The target is the PRC-barrel domain-containing protein from Thermogymnomonas acidicola.

Target sequence: MKKFVSDLLKKSVATSDGTVVGSVENLRIDQSSGELKSIVVQPTRGMKLLDPSTEGEFERDPDGRYLIPIALMRSFRDICVVDVKIQQKQ

Starting nanobody (VHH), numbered sequentially along the chain: QVQLVESGGGLVQAGGSLRLSCAASGNIFGLNIMGWYRQTPGSQRELVATINARDGKYAGNTNYVDSVKGRFTISGDNAKNTVYLQMSSLKPEDTAVYYCNLDVLDTSRLEIDEYWGQGTQVTVSS

Predicted starting complex, target first:
């Protein structure tokens, strides 16, 4: 079945253990190649998203939303599953 | 067009092992996610494990739901275009139809092609 990447907009984003970390608010395309590079994720309040390889926080846009590389997507179903680590503010 | 063919299901006693195979045919380009889902009657398909690849070559970011971590291993054989799910320490609650899935993300066309196998039954007796 064929879907469009725009169908991902507004879907919940979760880790594989089922923790919802935010929602897909936008898509980011690399200007020079025209290719999709990232999803833009509005995080759940108080949640920090960390790159699993560096454990550093992902890049944020000017509105404070996370830029999550498309290579970290694990599932495109009713919920988008991503391979990220989380740090919740206490 | 891509076709997925599962094999390796069957009846096994609790504590036993099975290996599922999913052979993919056709040309696969771009970012792809191959995975296993399972379904019991009356429920939605649930994710079990995924492995990421590019252009059909598995290079290895794997992901598992918590209920199978440490018991199931997903792996790829690039020469055979085949993904495996090694299931060990099987429990009666692992009984389900297991489906192979492939999502092919074309980052230039902004399209996702979704492919499913026909499913293979795994039954774990106590």

Every structure and binding outcome here comes from computation rather than experiment.

## Design 1: D103L

D103, in the binder's CDR3, rests against target F76 and forms a salt bridge with target R77. Leucine has a similar size but no charge. By the model's reckoning, the D103L variant is a far weaker binder than the starting design, which remains the current lead. No reliable complex emerges. In this sequence background, losing a charged partner for R77 is a plausible cause.

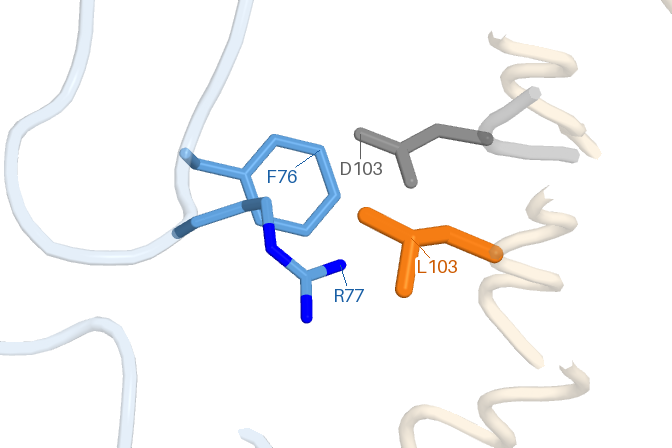
D103L beside target F76 and R77, with the old side chain in gray, the new one in orange and target residues in blue. Here and below, any dashes link polar atoms that lie close in one sampled model; the text goes by what most predictions agree on, which may be fewer bonds.

## Design 2: L110F/I112T

Both CDR3 residues hydrogen-bond backbone to backbone with the target, L110 with V5 and I112 with K3. L110 also touches target V5 and L36, and I112 touches target K3, V5, L8 and F76. The binder with L110F/I112T is predicted to be comparable to the current lead, and neither mutation is kept.

The backbone bonds survive. F110 additionally reaches target I29 and E35, while the smaller T112 packs only against F76, so a gain may offset a loss.

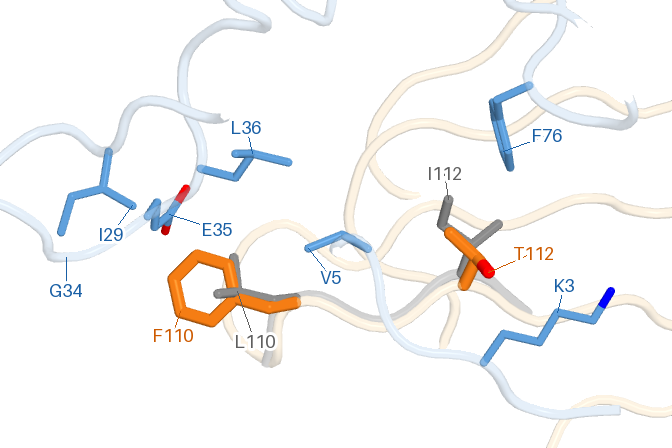
L110F/I112T among target K3, V5, I29, E35, L36 and F76.

## Design 3: D55N/T107K/E114D

D55 in CDR2 has no lasting target contact. In CDR3, T107 hydrogen-bonds to target E35 and the L36 backbone, while E114 pairs with the target's M1 backbone and forms salt bridges with its K3 and R77. In this variant, predicted recognition of the target is poorer than in the current lead. Its placement is uncertain, so the contacts cannot tell us which mutation is responsible.

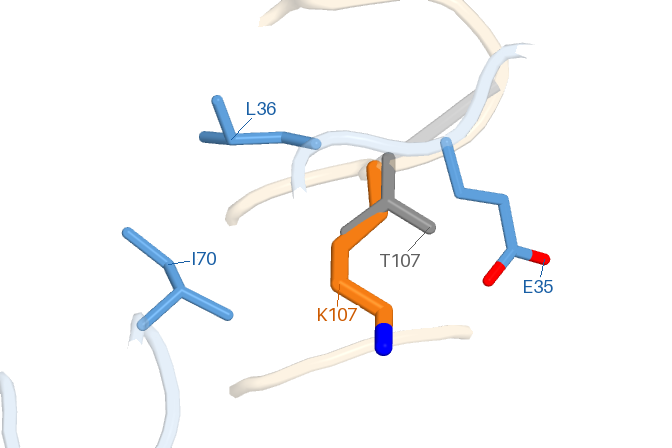
T107K near target E35, L36 and I70.

## Design 4: L105M/S108R

In CDR3, L105 lies against target I70, and S108 only grazes target G34 and E35. When binding is modelled, L105M/S108R helps, and this design becomes the current lead.

M105 contacts target M73 and F76, and R108 lies along target E35. Binder R54 also gains a salt bridge with E35, although hydrogen bonds to target R74 and S75 disappear. Flexible methionine may fit the hydrophobic patch better, and arginine suits an acidic neighbor, but their contributions cannot be separated.

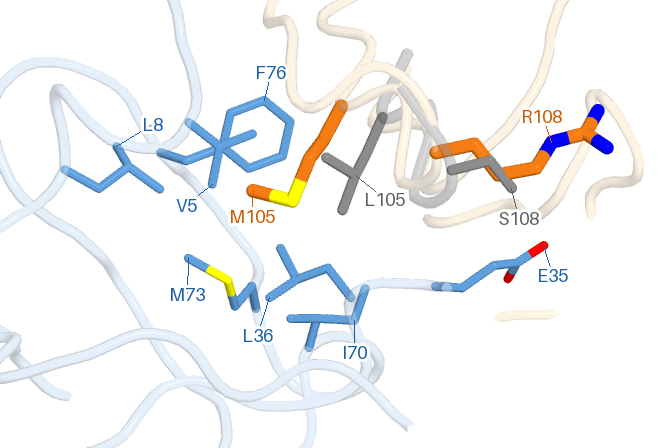
L105M/S108R with target E35, I70, M73, F76 and nearby residues.

## Design 5: N52I/V104W/R108N

N52 in CDR2 hydrogen-bonds to the backbone of target M73. In CDR3, V104 just brushes target F76, and R108 contacts target E35. The binder bearing these mutations is expected to stick to the target less well than the current lead.

I52 touches target R74 but cannot donate a side-chain hydrogen bond. W104 still hardly meets F76, N108 scarcely reaches E35, and binder R54 loses its salt bridge. The missing polar interactions may explain the decline.

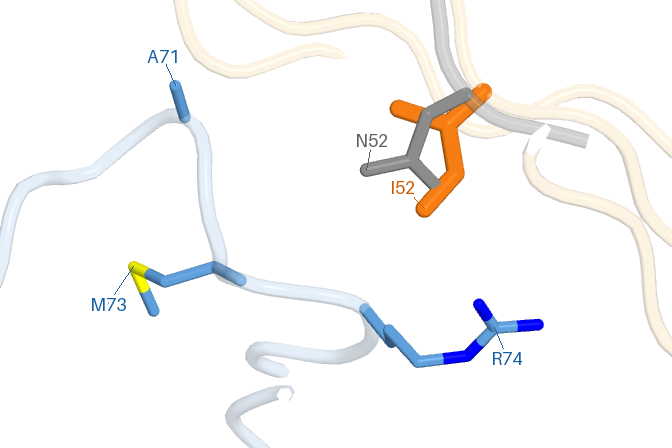
N52I beside target A71, M73 and R74.

## Design 6: N52R/D103L/E114D

In the current lead, N52 bonds to the target's M73 backbone, D103 touches target F76 and pairs with R77, and E114 only skims target K3 and R77. By the model's reckoning, the N52R/D103L/E114D variant is a stronger binder, and it becomes the current lead.

R52 hydrogen-bonds to the backbone of target A71, L72 and M73 and forms a salt bridge with target D83, despite the like charge of target R74 nearby. L103 covers target S75, F76 and R77, while D114 forms a salt bridge with R77.

Recall that D103L alone was very damaging. Perhaps D114 now takes over the charge pairing, or R52 compensates elsewhere. A mutation's effect can depend on the sequence around it.

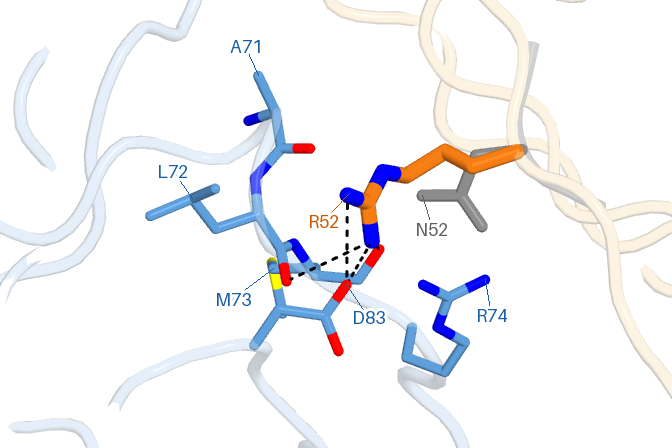
N52R with target A71, L72, M73, R74 and D83.

## Design 7: L31N

L31 in CDR1 leans on target F76. The binder with L31N is predicted to be far weaker than the current lead, and the model cannot place it with confidence. Asparagine is close to leucine in size but polar, which suggests that this part of the target needs a hydrophobic partner.

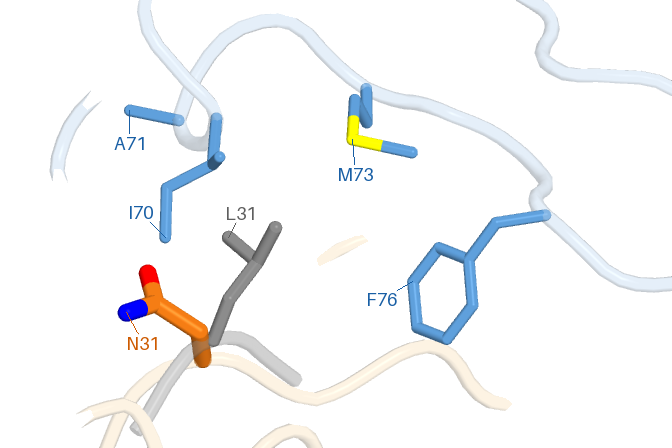
L31N near target I70, A71, M73 and F76.

## Design 8: L110P

L110 in CDR3 pairs its backbone with target V5 and nestles against target V5 and L36. In the L110P variant, computed recognition is much poorer than in the current lead, with no dependable binding geometry. Proline lacks an amide hydrogen and restricts the backbone, so it probably disrupts the pairing that phenylalanine preserved in design 2.

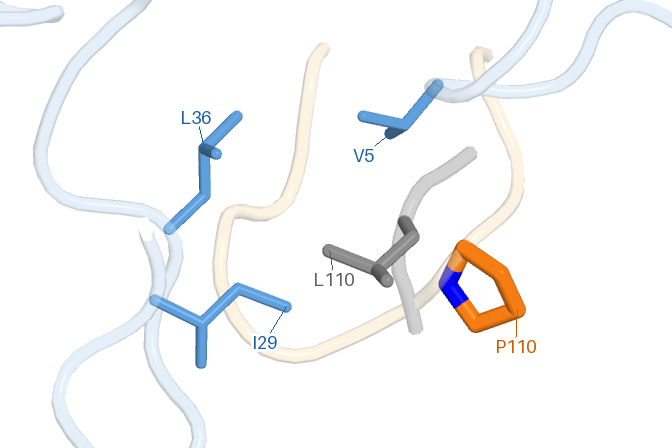
L110P beside target V5, I29 and L36.

## Design 9: F29Y/L103W

F29 in CDR1 makes only marginal contact with target E35, whereas L103 in CDR3 sits against target S75, F76 and R77. In the model, F29Y/L103W badly hurts binding relative to the current lead. No convincing complex is found. Tryptophan may be too bulky for the space leucine fills, though F29Y could also contribute.

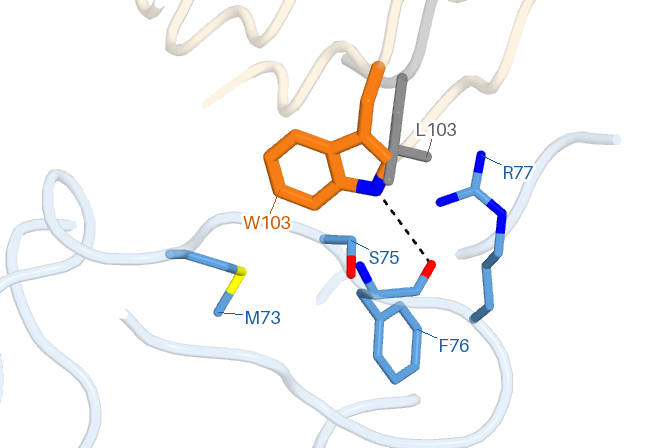
L103W with target M73, S75, F76 and R77.

## Design 10: R52D/M105G/R108S

R52 in CDR2 engages the target's A71–M73 backbone and D83. In CDR3, M105 now touches target V5, I70, M73 and F76, and R108 has a salt bridge with target E35. The binder bearing these mutations is expected to stick far worse than the current lead.

Its new contacts are uncertain. Aspartate could repel D83, glycine strips away a hydrophobic side chain, and serine cannot form the salt bridge. Any of these could matter.

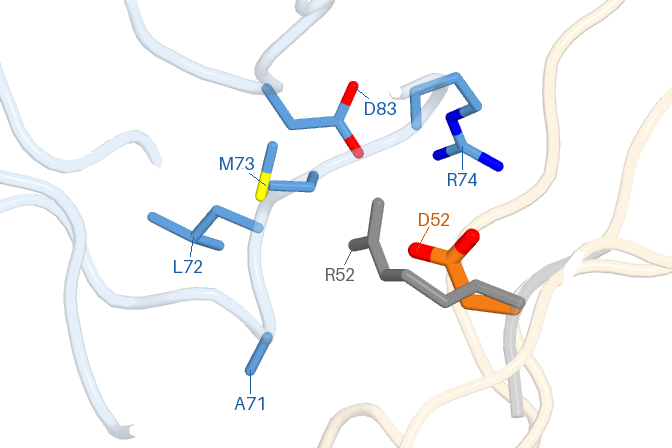
R52D near target A71, L72, M73, R74 and D83, with the variant laid onto the current lead's pose.

## Design 11: N101S/M105L/I112L

These positions all lie in CDR3. N101 hydrogen-bonds to target R77, M105 contacts target V5, I70, M73 and F76, and I112 packs among target K3, F4, V5, L8 and F76. By the model's reckoning, this variant is a weaker binder than the current lead.

S101 and L112 keep their predecessors' partners, while L105 trades target M73 for L36. Elsewhere, binder W116 gains contact with R77, but binder L31 leaves F76, and binder Y37 and T50 lose hydrogen bonds. Even conservative changes may shift the fit across an interface.

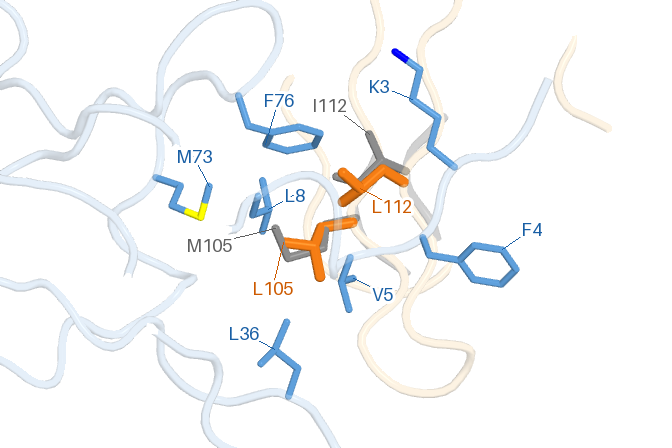
M105L/I112L among target K3, F4, V5, L8, L36, M73 and F76.

## Design 12: I33S/L103F/D114Y

I33 in CDR1 touches target R74 and F76. In CDR3, L103 lies across target S75–R77, and D114 pairs with R77. The binder with I33S/L103F/D114Y is predicted to be much weaker than the current lead and has no well-defined placement. Lost hydrophobic contact, crowding and a missing salt bridge are all plausible, and all would affect the same short target strand.

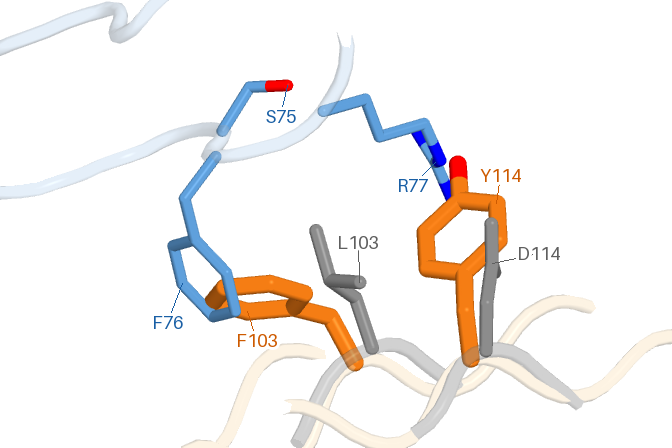
L103F/D114Y beside target S75, F76 and R77, with the variant superimposed on the current lead's pose.

## Design 13: D113E

D113 in CDR3 contacts target K2. In the D113E variant, predicted recognition is about equal to that of the current lead, which keeps its aspartate. The longer glutamate forms a salt bridge with K2. It may add little because pairing charges costs them both hydration and freedom of movement.

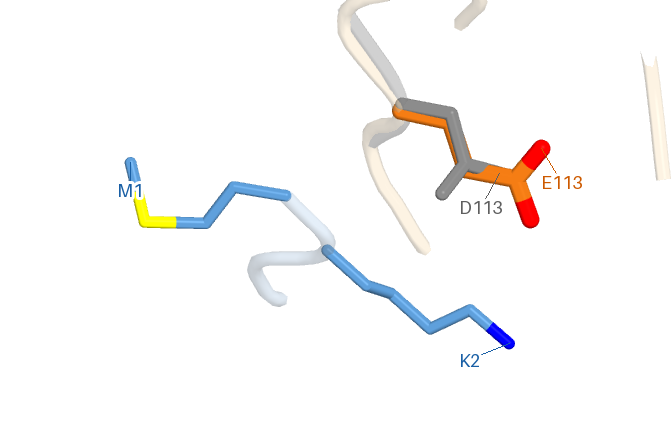
D113E beside target M1 and K2.

## Design 14: R52D/M105E/R108K

Binder R52 holds the target's A71–M73 backbone and D83, M105 occupies the hydrophobic patch around target M73 and F76, and R108 pairs with target E35. When modelled, these mutations severely hurt binding compared with the current lead.

No trustworthy structure results. Lysine preserves the charge at 108, so the likelier causes are the new acids, one near acidic D83 and the other among nonpolar side chains.

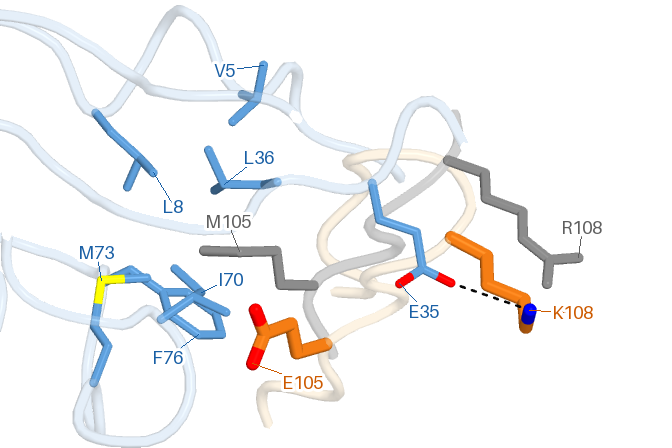
M105E/R108K with target V5, E35, I70, M73, F76 and their neighbors.

## Design 15: V104R

V104 in CDR3 has only a glancing contact with target F76. The binder bearing V104R is expected to stick to the target better than the current lead, and it takes over that role.

R104 itself still hardly touches F76. Elsewhere, target R74 exchanges its hydrogen bond with binder T50 for a backbone hydrogen bond with binder T62. The gain belongs to this single mutation, but the contacts do not explain it.

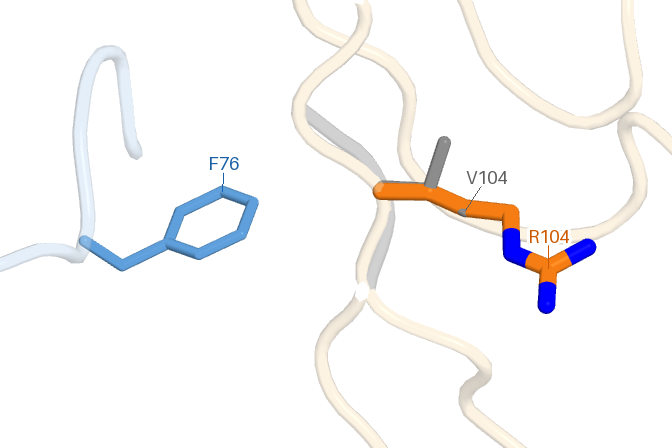
V104R near target F76.

## Design 16: R109Q/D114S

In CDR3, R109 has no consistent target partner, while D114 forms a salt bridge with target R77. By the model's reckoning, the R109Q/D114S variant is a far weaker binder than the current lead. Its position on the target is unresolved. Losing the salt bridge is the simplest explanation, although R109 could matter indirectly through the loop's shape.

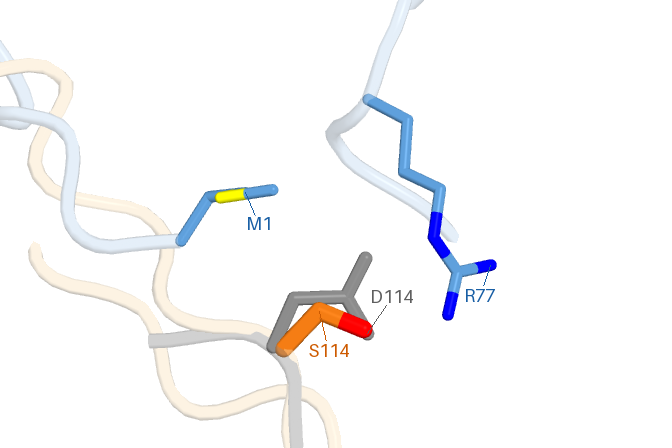
D114S near target M1 and R77, with the variant overlaid on the current lead's pose.

## Design 17: L103D/T107F/R108S

Along CDR3, L103 covers target S75–R77, T107 pairs with the target's L36 backbone and touches its I70, and R108 pairs with target E35. The binder with these mutations is predicted to be far weaker than the current lead, and no clear binding mode emerges.

Aspartate served at 103 in earlier leads, but it may be less suitable alongside D114. Crowding by F107 or loss of the R108 salt bridge could equally be responsible.

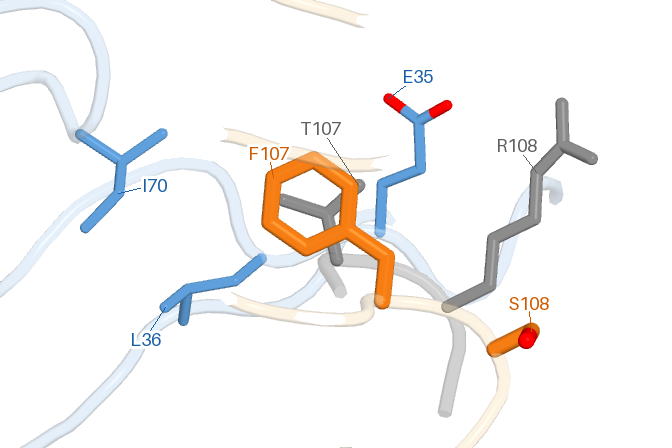
T107F/R108S beside target E35, L36 and I70.

## Design 18: T107S/R108Y

Binder T107 lies against target I70 and bonds to the L36 backbone, next to R108 and its salt bridge with target E35. In the T107S/R108Y variant, computed recognition is far poorer than in the current lead.

The modelled complex is too uncertain to interpret. Serine lacks threonine's methyl group and tyrosine lacks arginine's charge, so both packing and electrostatic attraction may suffer.

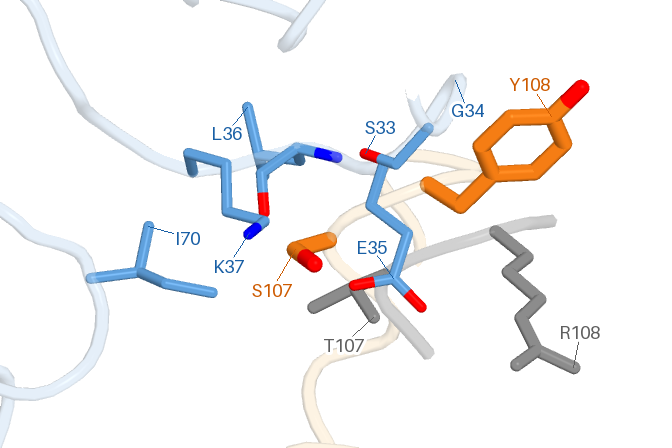
T107S/R108Y near target E35, L36 and I70, with the variant laid onto the current lead's pose.

## What the predictions favor

The best design overall is design 15, which carries N52R/D103L/V104R/L105M/S108R/E114D. It is predicted to bind far better than the starting nanobody, with moderate confidence in its interface.

Final sequence: QVQLVESGGGLVQAGGSLRLSCAASGNIFGLNIMGWYRQTPGSQRELVATIRARDGKYAGNTNYVDSVKGRFTISGDNAKNTVYLQMSSLKPEDTAVYYCNLLRMDTRRLEIDDYWGQGTQVTVSS

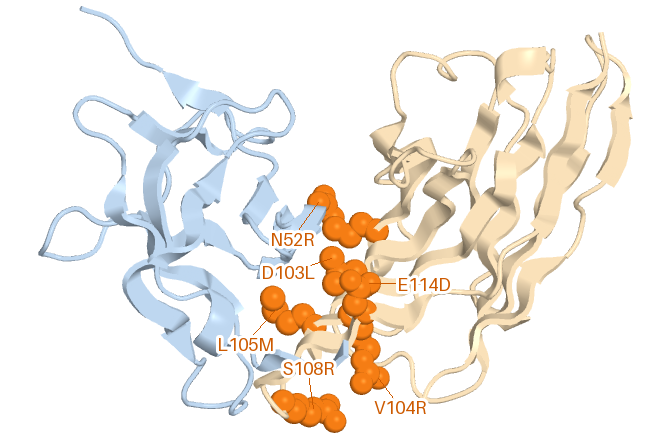
The whole final complex, with the target in pale blue, the binder in pale orange and the side chains that differ from the start as orange spheres.

CDR3 carries most of the modelled interface. The predictions favor a backbone that can pair with the target, with binder positions 107, 110 and 112 meeting target L36, V5 and K3, respectively. They also favor aliphatic side chains of moderate size on the hydrophobic surface around target V5, I70, M73 and F76, supplied by binder L31, I33, L103, M105, L110 and I112.

Around that core, the predictions favor complementary charges. Arginine at binder 52 reaches target D83 and the A71–M73 backbone, arginine at 108 meets target E35, aspartate at 114 meets target R77, and either acid at 113 suits target K2. Arginine at 104 is also favored, for reasons that remain unclear.

The clearest things to avoid are a polar replacement such as asparagine at binder 31 and proline at 110. Designs with several mutations also argue, less directly, against aromatics at 103, acids at 52 or 105, glycine at 105, bulky residues at 107, and uncharged residues at 108 or 114. Leucine at 103 is favored only in the company of other mutations, including R52 and D114, so the predictions support keeping them together.